# Fitting a minibinder to a recombinase domain protein

The surface covered by this binder was a largely helical patch near the C-terminus of its target, a resolvase/invertase-type recombinase catalytic domain-containing protein from Gammaproteobacteria. Acidic side chains there mingled with serines, leucines and aromatic rings. The binder, 68 residues long, laid two helices against it.

Target sequence: MKYKGYVSSREFGGMSIPVPAQNSCIREYVSQKNGTFILPNLESSFDNCFHQLFEALNVLHEGDMIVMYSLTMLPDGIKLETFIDKCKQKKIGLAFVLENISISKNFSKILDELESYKLSKLELNLDEWKLLVEQYY

Starting binder: SYLEELEEVQERLREVQKRYRRKRREARRRVEEGEDAEEELRRITNFLRYLDRLEPLLEEMIAKAEAQ

Computed backbone of the complex, before any changes:
């Protein structure tokens, strides 16, 4: 199973995590899953640009995954809907290291669930959010 | 203490629910007035449903912590 990394220099979820730290974190996650890690291409620093996120789908096949530090790195609105639809069409899963979430087979309502996760992460402080998410999943 | 942390999370969850219920009322009013707010209303409604599912889990955690 191949995991394509996705990293970004932009802030996400109110956090600014250095790219090398993101890369180390997602690489370790993939190692613990006994997966094959594919190095990410760095995402553009331009606001609201997700070019490399969408390009990750071009190097993956059915059953493979995109792995990133946090689900708050995903786009909003129409871009999120489009991205999730493409993942569903190609049967490519998503893994989020900070939240300890892996989604590969339950595409029904996945868009709404991921948006709800993203909002809960933004609305609660980090410690409160971790307590809730860990119990839910 | 662990119990105090859980109770703080519960209070925060209730605050977020209250704020988003206000947002839902506003979005409903905008839709009724003919504004393009249907997608916003749907997203807020989905989020509130999500938070409502977390509530009983948190209540169970608090009950277990009180028993110890």
């Amino acid at each position: 199973m191949k995991y394509k990394g996705y990293v970004s220099s932009r802030e996400f979820g109110g956090m600014s995590i250095p790219v090398p730290a993101q890369n180390s974190c997602i690489r370790e996650y993939v190692s613990q899953k006994n997966g094959t890690f594919i190095l990410p291409n760095l995402e553009s620093s331009f606001d609201n640009c997700f070019h490399q996120l969408f390009e990750a789908l071009n190097v993956l096949h059915e059953g493979d995954m995109i792995v990133m530090y946090s689900l708050t790195m995903l786009p909003d609105g129409i871009k999120l809907e489009t991205f999730i639809d493409k993942c569903k069409q190609k049967k490519i899963g998503l893994a989020f290291v900070l939240e300890n979430i892996s989604i590969s087979k339950n595409f029904s309502k996945i868009l709404d669930e991921l948006e709800s996760y993203k909002l809960s992460k933004l609305e609660l402080n980090l410690d409160e959010w971790k307590l809730l998410v860990e119990q839910y999943y | 203490s662990y119990l105090e942390e859980l109770e703080e999370v519960q209070e925060r969850l209730r605050e977020v629910q209250k704020r988003y219920r206000r947002k839902r009322r506003e979005a409903r009013r905008r839709v009724e007035e003919g504004e393009d707010a249907e997608e916003e209303l749907r997203r807020i409604t989905n989020f509130l449903r999500y938070l409502d599912r977390l509530e009983p889990l948190l209540e169970e955690m608090i009950a277990k912590a009180e028993a110890q």

All structures and binding effects here were computed, not measured. In each round, a script mutated the incumbent, the best binder so far.

## Round 1: F47V, R53H and M61L

All three mutations fell on binder helix 2. F47 had packed against the target's S116, L119, S120 and E123, R53 had formed a salt bridge with its E113, and M61 had touched its Q135.

If I had to sum up the prediction in a word, it'd be worse, and by a lot. The variant could not be placed reliably on the target. Shrinking F47 may have hurt, but the three effects were inseparable.

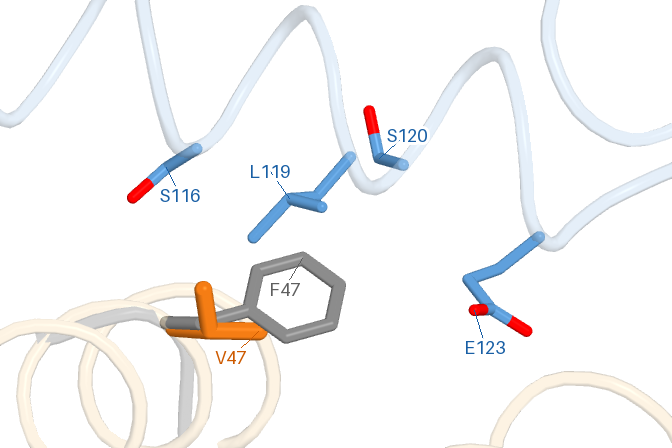
F47V overlaid on the earlier pose, with the old side chain gray, the new one orange, and target residues S116, L119, S120 and E123 blue. The close-ups each come from a single predicted structure, whose polar contacts are dashed; some don't hold up in repeat predictions, and the text doesn't count them.

## Round 2: Y50G

Y50, on helix 2, had rested against the target's E113, S116, Y117 and S120.

The Y50G variant's affinity was estimated to be far below the incumbent's. No convincing binding arrangement emerged. Glycine probably cost both the ring's broad packing surface and some helix stability.

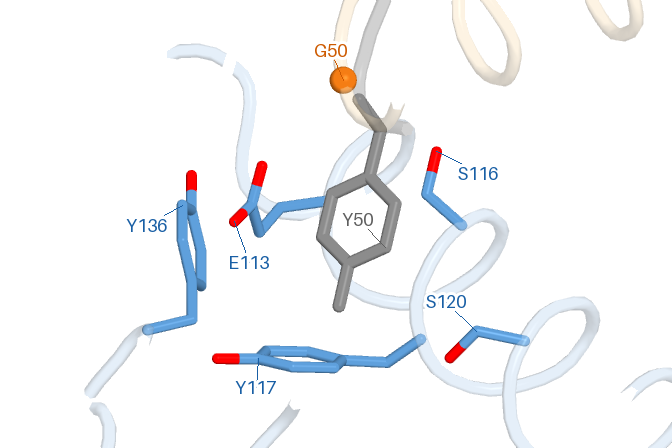
Y50G overlaid on the earlier pose, near target residues E113, S116, Y117 and S120.

## Round 3: R12S

R12, on helix 1, had touched the target's L124 and E128, forming a salt bridge with the latter.

If tested, R12S would be expected to come out level with the incumbent. Serine hydrogen-bonded to the target's E128, perhaps making up for the lost charge pair. The starting design stayed.

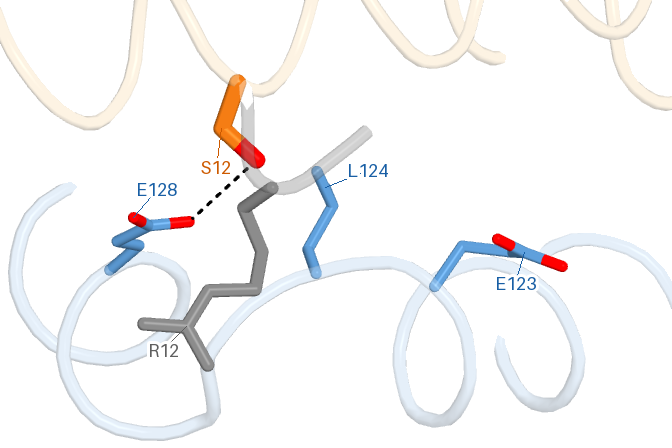
R12S beside target residues E123, L124 and E128.

## Round 4: V16S, R43N and Y50I

On helix 1, V16 had packed against the target's E123. On helix 2, R43 had only grazed the target's E115, while Y50 had covered the patch around its Y117.

In a word, the forecast was worse, dramatically so. The complex was too uncertain to interpret. Losing Y50 again was a plausible cause, though the other mutations could have contributed.

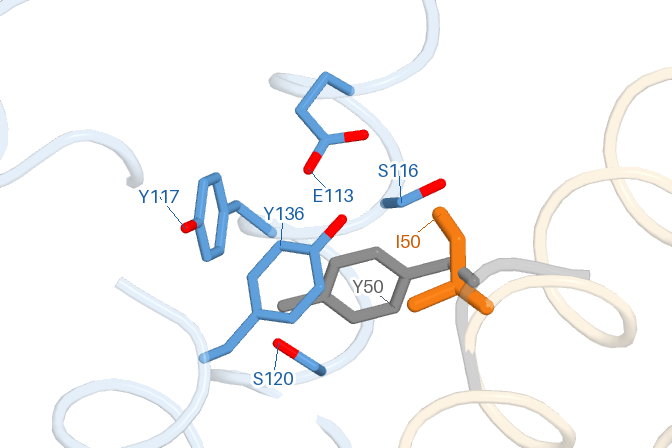
Y50I overlaid on the earlier pose, near target residues E113, S116, Y117 and S120.

## Round 5: R42P

R42, early in helix 2, had formed a salt bridge with the target's D112.

Estimated affinity for R42P stayed close to the incumbent's, and the mutation was not kept. Proline made no lasting contact with the target, suggesting that this salt bridge was dispensable.

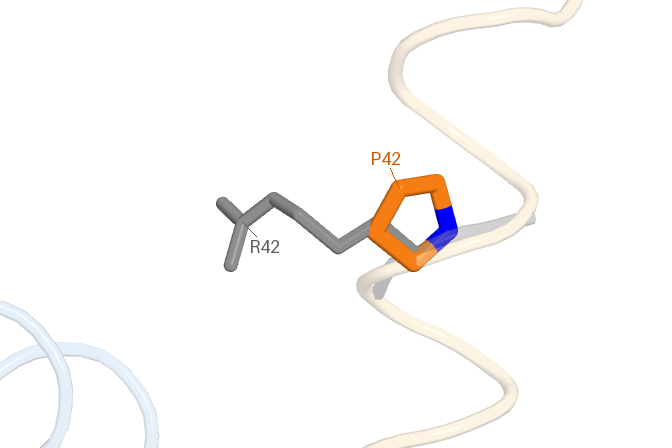
R42P with the old binder overlaid on the new pose and no target residue close enough to draw.

## Round 6: F47H, Y50A and L54I

F47 and Y50 had shared the target helix carrying S116 and S120. Farther along binder helix 2, L54 had touched the target's L132.

In a test, this trio would be expected to finish far behind the incumbent. It had no dependable pose. Making one ring smaller and more polar while deleting the other probably removed too much packing, although no mutation was isolated.

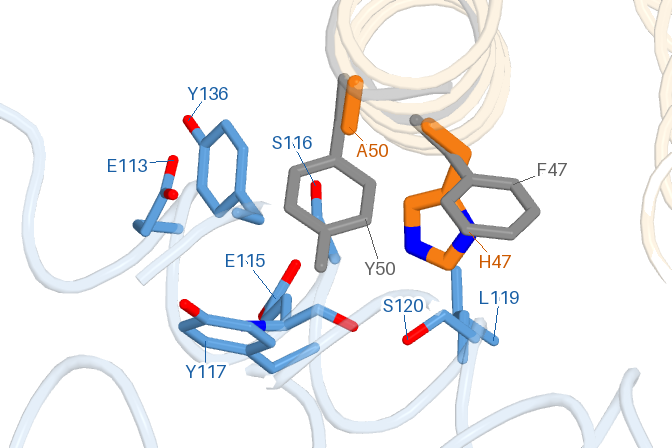
F47H and Y50A overlaid on the earlier pose, near target residues including S116, Y117, L119 and S120.

## Round 7: L57F

L57, on helix 2, had packed against the target's Y136.

My one-word summary of the L57F prediction would be neutral. Phenylalanine met the same tyrosine, so the extra bulk apparently fitted without adding anything. Leucine stayed.

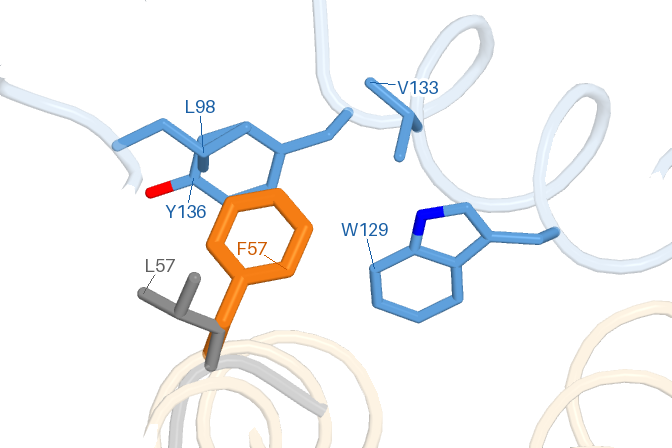
L57F with the old binder overlaid on the new pose, near target residues W129, V133 and Y136.

## Round 8: L58F

Next door in the binder, L58 had touched the target's L132.

The L58F variant's computed affinity was about the same as the incumbent's. The ring merely brushed the target's E128, suggesting that the original contact had contributed little. This mutation was also set aside.

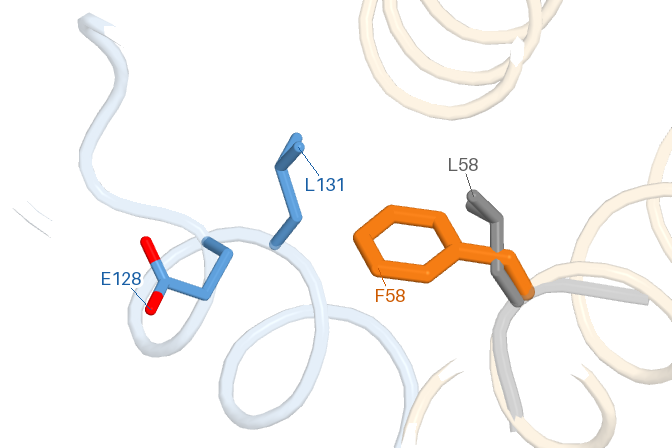
L58F with the old binder overlaid on the new pose, near target residues E128 and L131.

## Round 9: R53P

R53, midway along helix 2, had paired with the target's E113.

Put to the test, R53P would be expected to trail the incumbent badly. No trustworthy complex was found. Besides removing the charge, proline may have distorted the helix just a turn from Y50, a more sensitive spot than position 42.

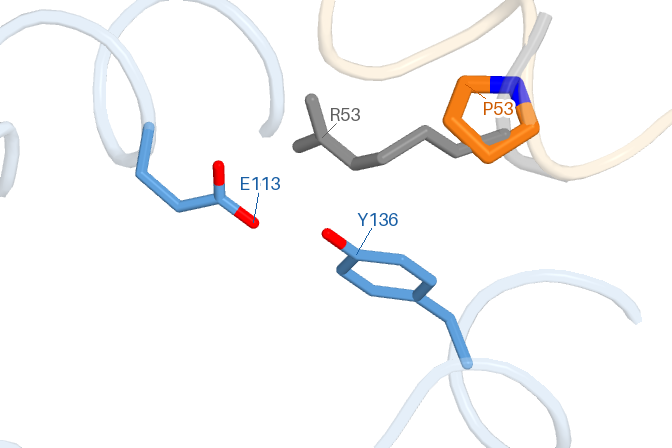
R53P overlaid on the earlier pose, near target residues E113 and Y136.

## Round 10: V9F

V9, on helix 1, had packed against the target's E128.

If I had to give the V9F prediction one word, it'd be better, by a wide margin. Phenylalanine reached the target's L124, W129 and L132, probably burying a hydrophobic patch that valine was too short to cover.

Other contacts shifted too. The binder's Y2 and L6 settled against the target's L132, with Y2 hydrogen-bonding to its backbone, while the binder's R12, L57 and L58 lost packing contacts. V9F became the incumbent.

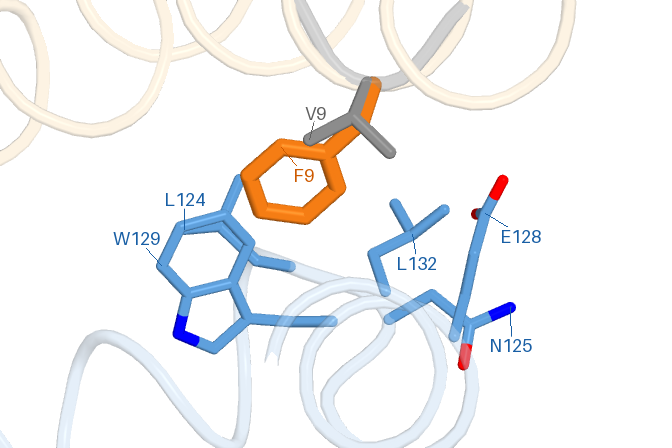
V9F with the old binder overlaid on the new pose, near target residues L124, E128, W129 and L132.

## Round 11: N46A

In the new incumbent, N46 on helix 2 had only skimmed the target's D112 and S116.

Affinity for N46A was estimated to be lower than the incumbent's. Alanine kept just a faint touch on the target's S116. This polar spot may prefer a polar partner, though such light contacts explained little.

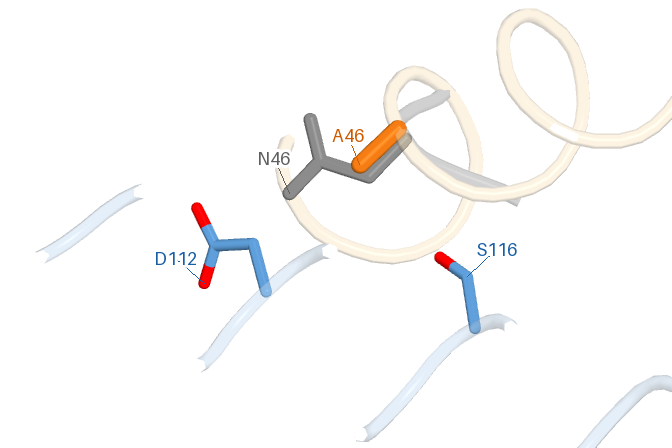
N46A beside target residues D112 and S116.

## Round 12: L54M

By now, L54 on helix 2 had no consistent contact with the target.

If tested, L54M would be expected to come out ahead of the incumbent. Methionine packed against the target's L124 and W129, its longer, flexible chain apparently reaching the patch that F9 had found. It was carried forward alongside V9F.

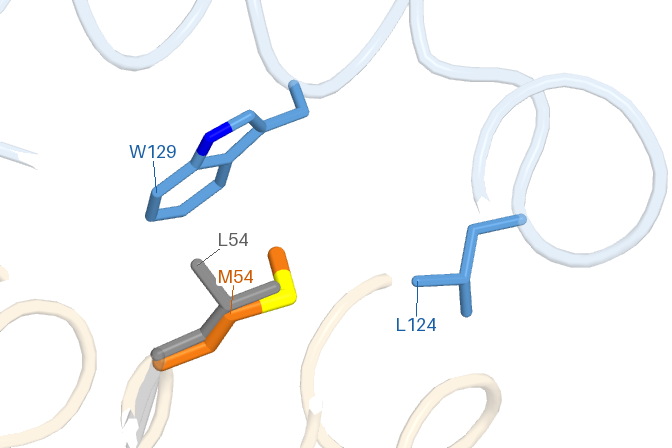
L54M beside target residues L124 and W129.

## Round 13: R12Q

The binder's R12 had retained its salt bridge with the target's E128.

The one-word forecast for R12Q was worse. Glutamine touched the target's L124 and hydrogen-bonded to its N125 backbone. Elsewhere, the binder's R42 paired with the target's E115, Y50 reached its I101, and R53 traded packing on its N100 for a backbone hydrogen bond. Losing the bond to E128 may have outweighed these gains, since serine had kept one in round 3.

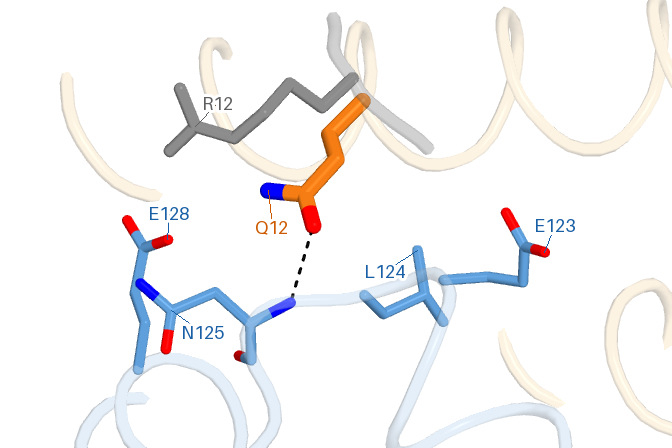
R12Q beside target residues E123, L124, N125 and E128.

## Round 14: N46A

N46A returned, now with M54 in place. The asparagine had still been in only glancing contact with the target's D112 and S116.

Its estimated affinity again fell below the incumbent's. Alanine scarcely reached the target's S116, and the repeat strengthened the case for a polar side chain here.

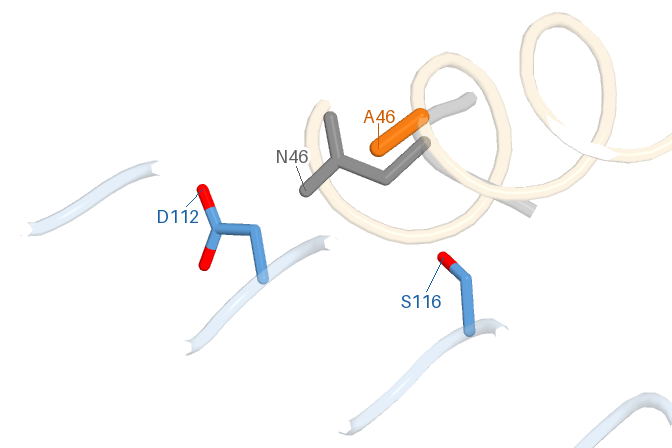
N46A near target residues D112 and S116.

## Round 15: V16A

V16, on helix 1, had been packing against the target's E123 and L124.

In a test, V16A would be expected to land far behind the incumbent. Alanine made only a marginal contact with the target's L124. Trimming valine's branches probably left a gap in the interface.

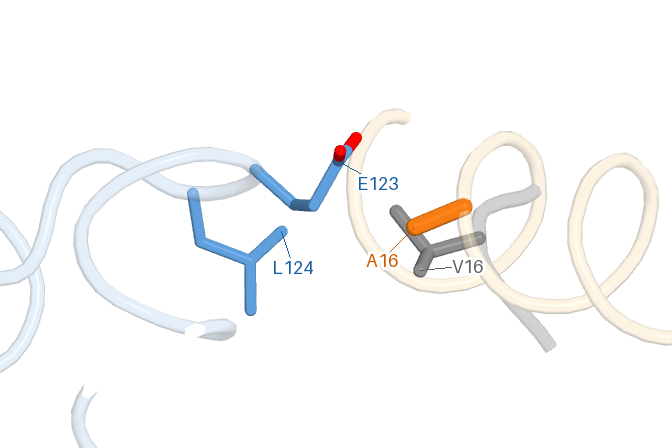
V16A beside target residues E123 and L124.

## Round 16: R12Q, L13I and P56A

On helix 1, R12 had paired with the target's E128 and L13 had packed against its L124. P56, on helix 2, had made no steady contact.

Summed up in a word, the prediction was better, and all three mutations were kept. Q12 again met the target's L124 and N125 backbone, I13 hardly touched its L124, and A56 still had no regular partner. The binder's R42 and R53 gained the same bonds as in round 13, and F9 shifted from the target's L124 toward its E128. The binder's V16 and Y20 each lost some packing.

Since R12Q alone had fared worse, L13I, P56A or the combination presumably made the difference. Removing a proline could have steadied helix 2, but that was never isolated.

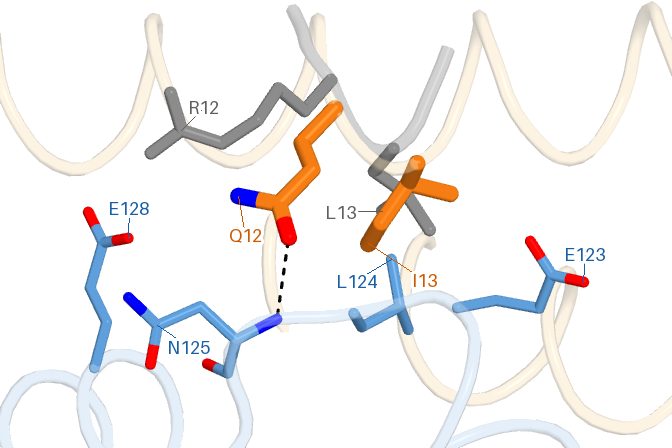
R12Q and L13I beside target residues E123, L124, N125 and E128.

## Round 17: N46S

The binder's N46 had come to rest against the target's D112.

The N46S variant's estimated affinity was near the incumbent's. Serine hydrogen-bonded to the target's S116, which alanine's side chain could not do, perhaps explaining why it was tolerated. Asparagine stayed.

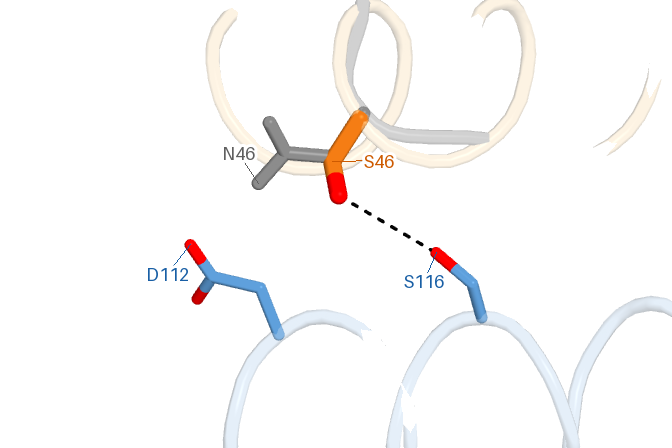
N46S beside target residues D112 and S116.

## Round 18: Y50W

The binder's Y50 had been lying against the target's I101, S116, Y117 and S120.

If tested, Y50W would be expected to come out behind the incumbent. Tryptophan kept those partners and also reached the target's L71, E99 and E113, so lost contact was not the explanation. The bigger ring may have fitted awkwardly or crowded the glutamates.

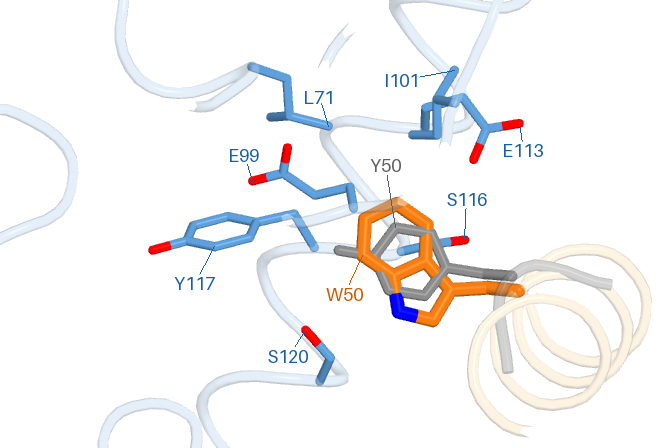
Y50W among target residues including L71, E99, I101, E113 and Y117.

## Round 19: F47A

The binder's F47 had remained against the target's S116, L119, S120 and E123.

My word for the F47A prediction would be worse, severely so. The variant had no credible placement on the target. With F47 changed alone, this was the clearest sign that its ring anchored helix 2.

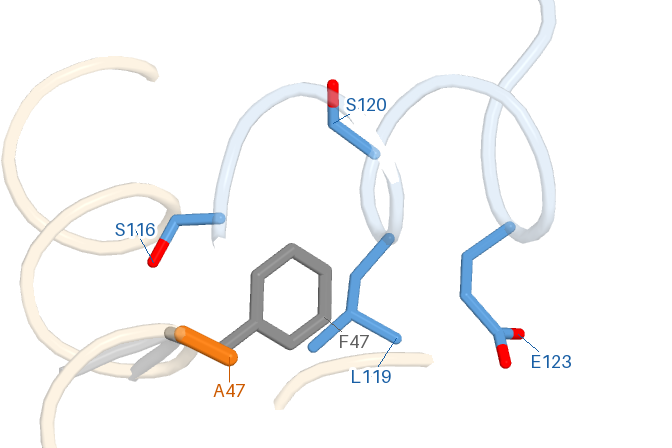
F47A overlaid on the earlier pose, near target residues S116, L119, S120 and E123.

## What this target wants from a binder

The best design came from round 16 and carried V9F, R12Q, L13I, L54M and P56A. It had a confidently modelled interface and was predicted to bind far better than the start.

Final binder: SYLEELEEFQEQIREVQKRYRRKRREARRRVEEGEDAEEELRRITNFLRYLDRMEALLEEMIAKAEAQ

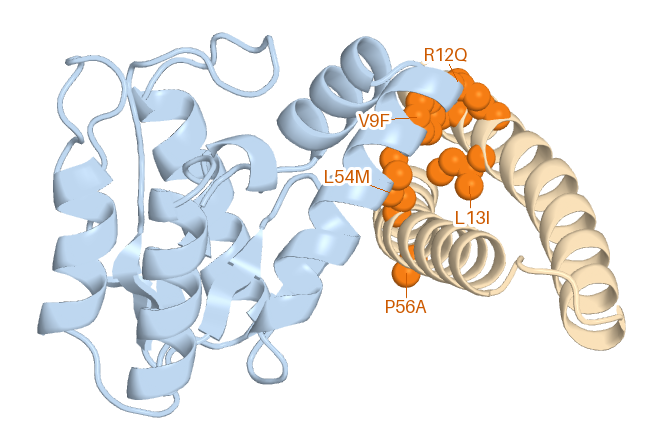
The final complex, with the target pale blue, the binder pale orange, and side chains that differ from the start as orange spheres.

The predictions favored two hydrophobic anchoring regions. In one, the binder's F47 and Y50 lay along the target helix from S116 to E123, with tyrosine preferred over both glycine and tryptophan at 50. In the other, the binder's F9 and M54 reached the target's patch of L124, W129 and L132. Between them, binder position 16 needed more bulk than alanine offered.

At binder position 46, the predictions favored a small hydrogen-bonding side chain, asparagine or serine. Position 12 depended on context, with glutamine retained only alongside I13 and A56. On the starting design, the salt bridge from 42 looked optional, and phenylalanine at 57 or 58 added nothing.

The changes to avoid, by these predictions, were shrinking binder residues 16, 47 or 50, enlarging 50 to tryptophan, and placing alanine at 46 or proline at 53.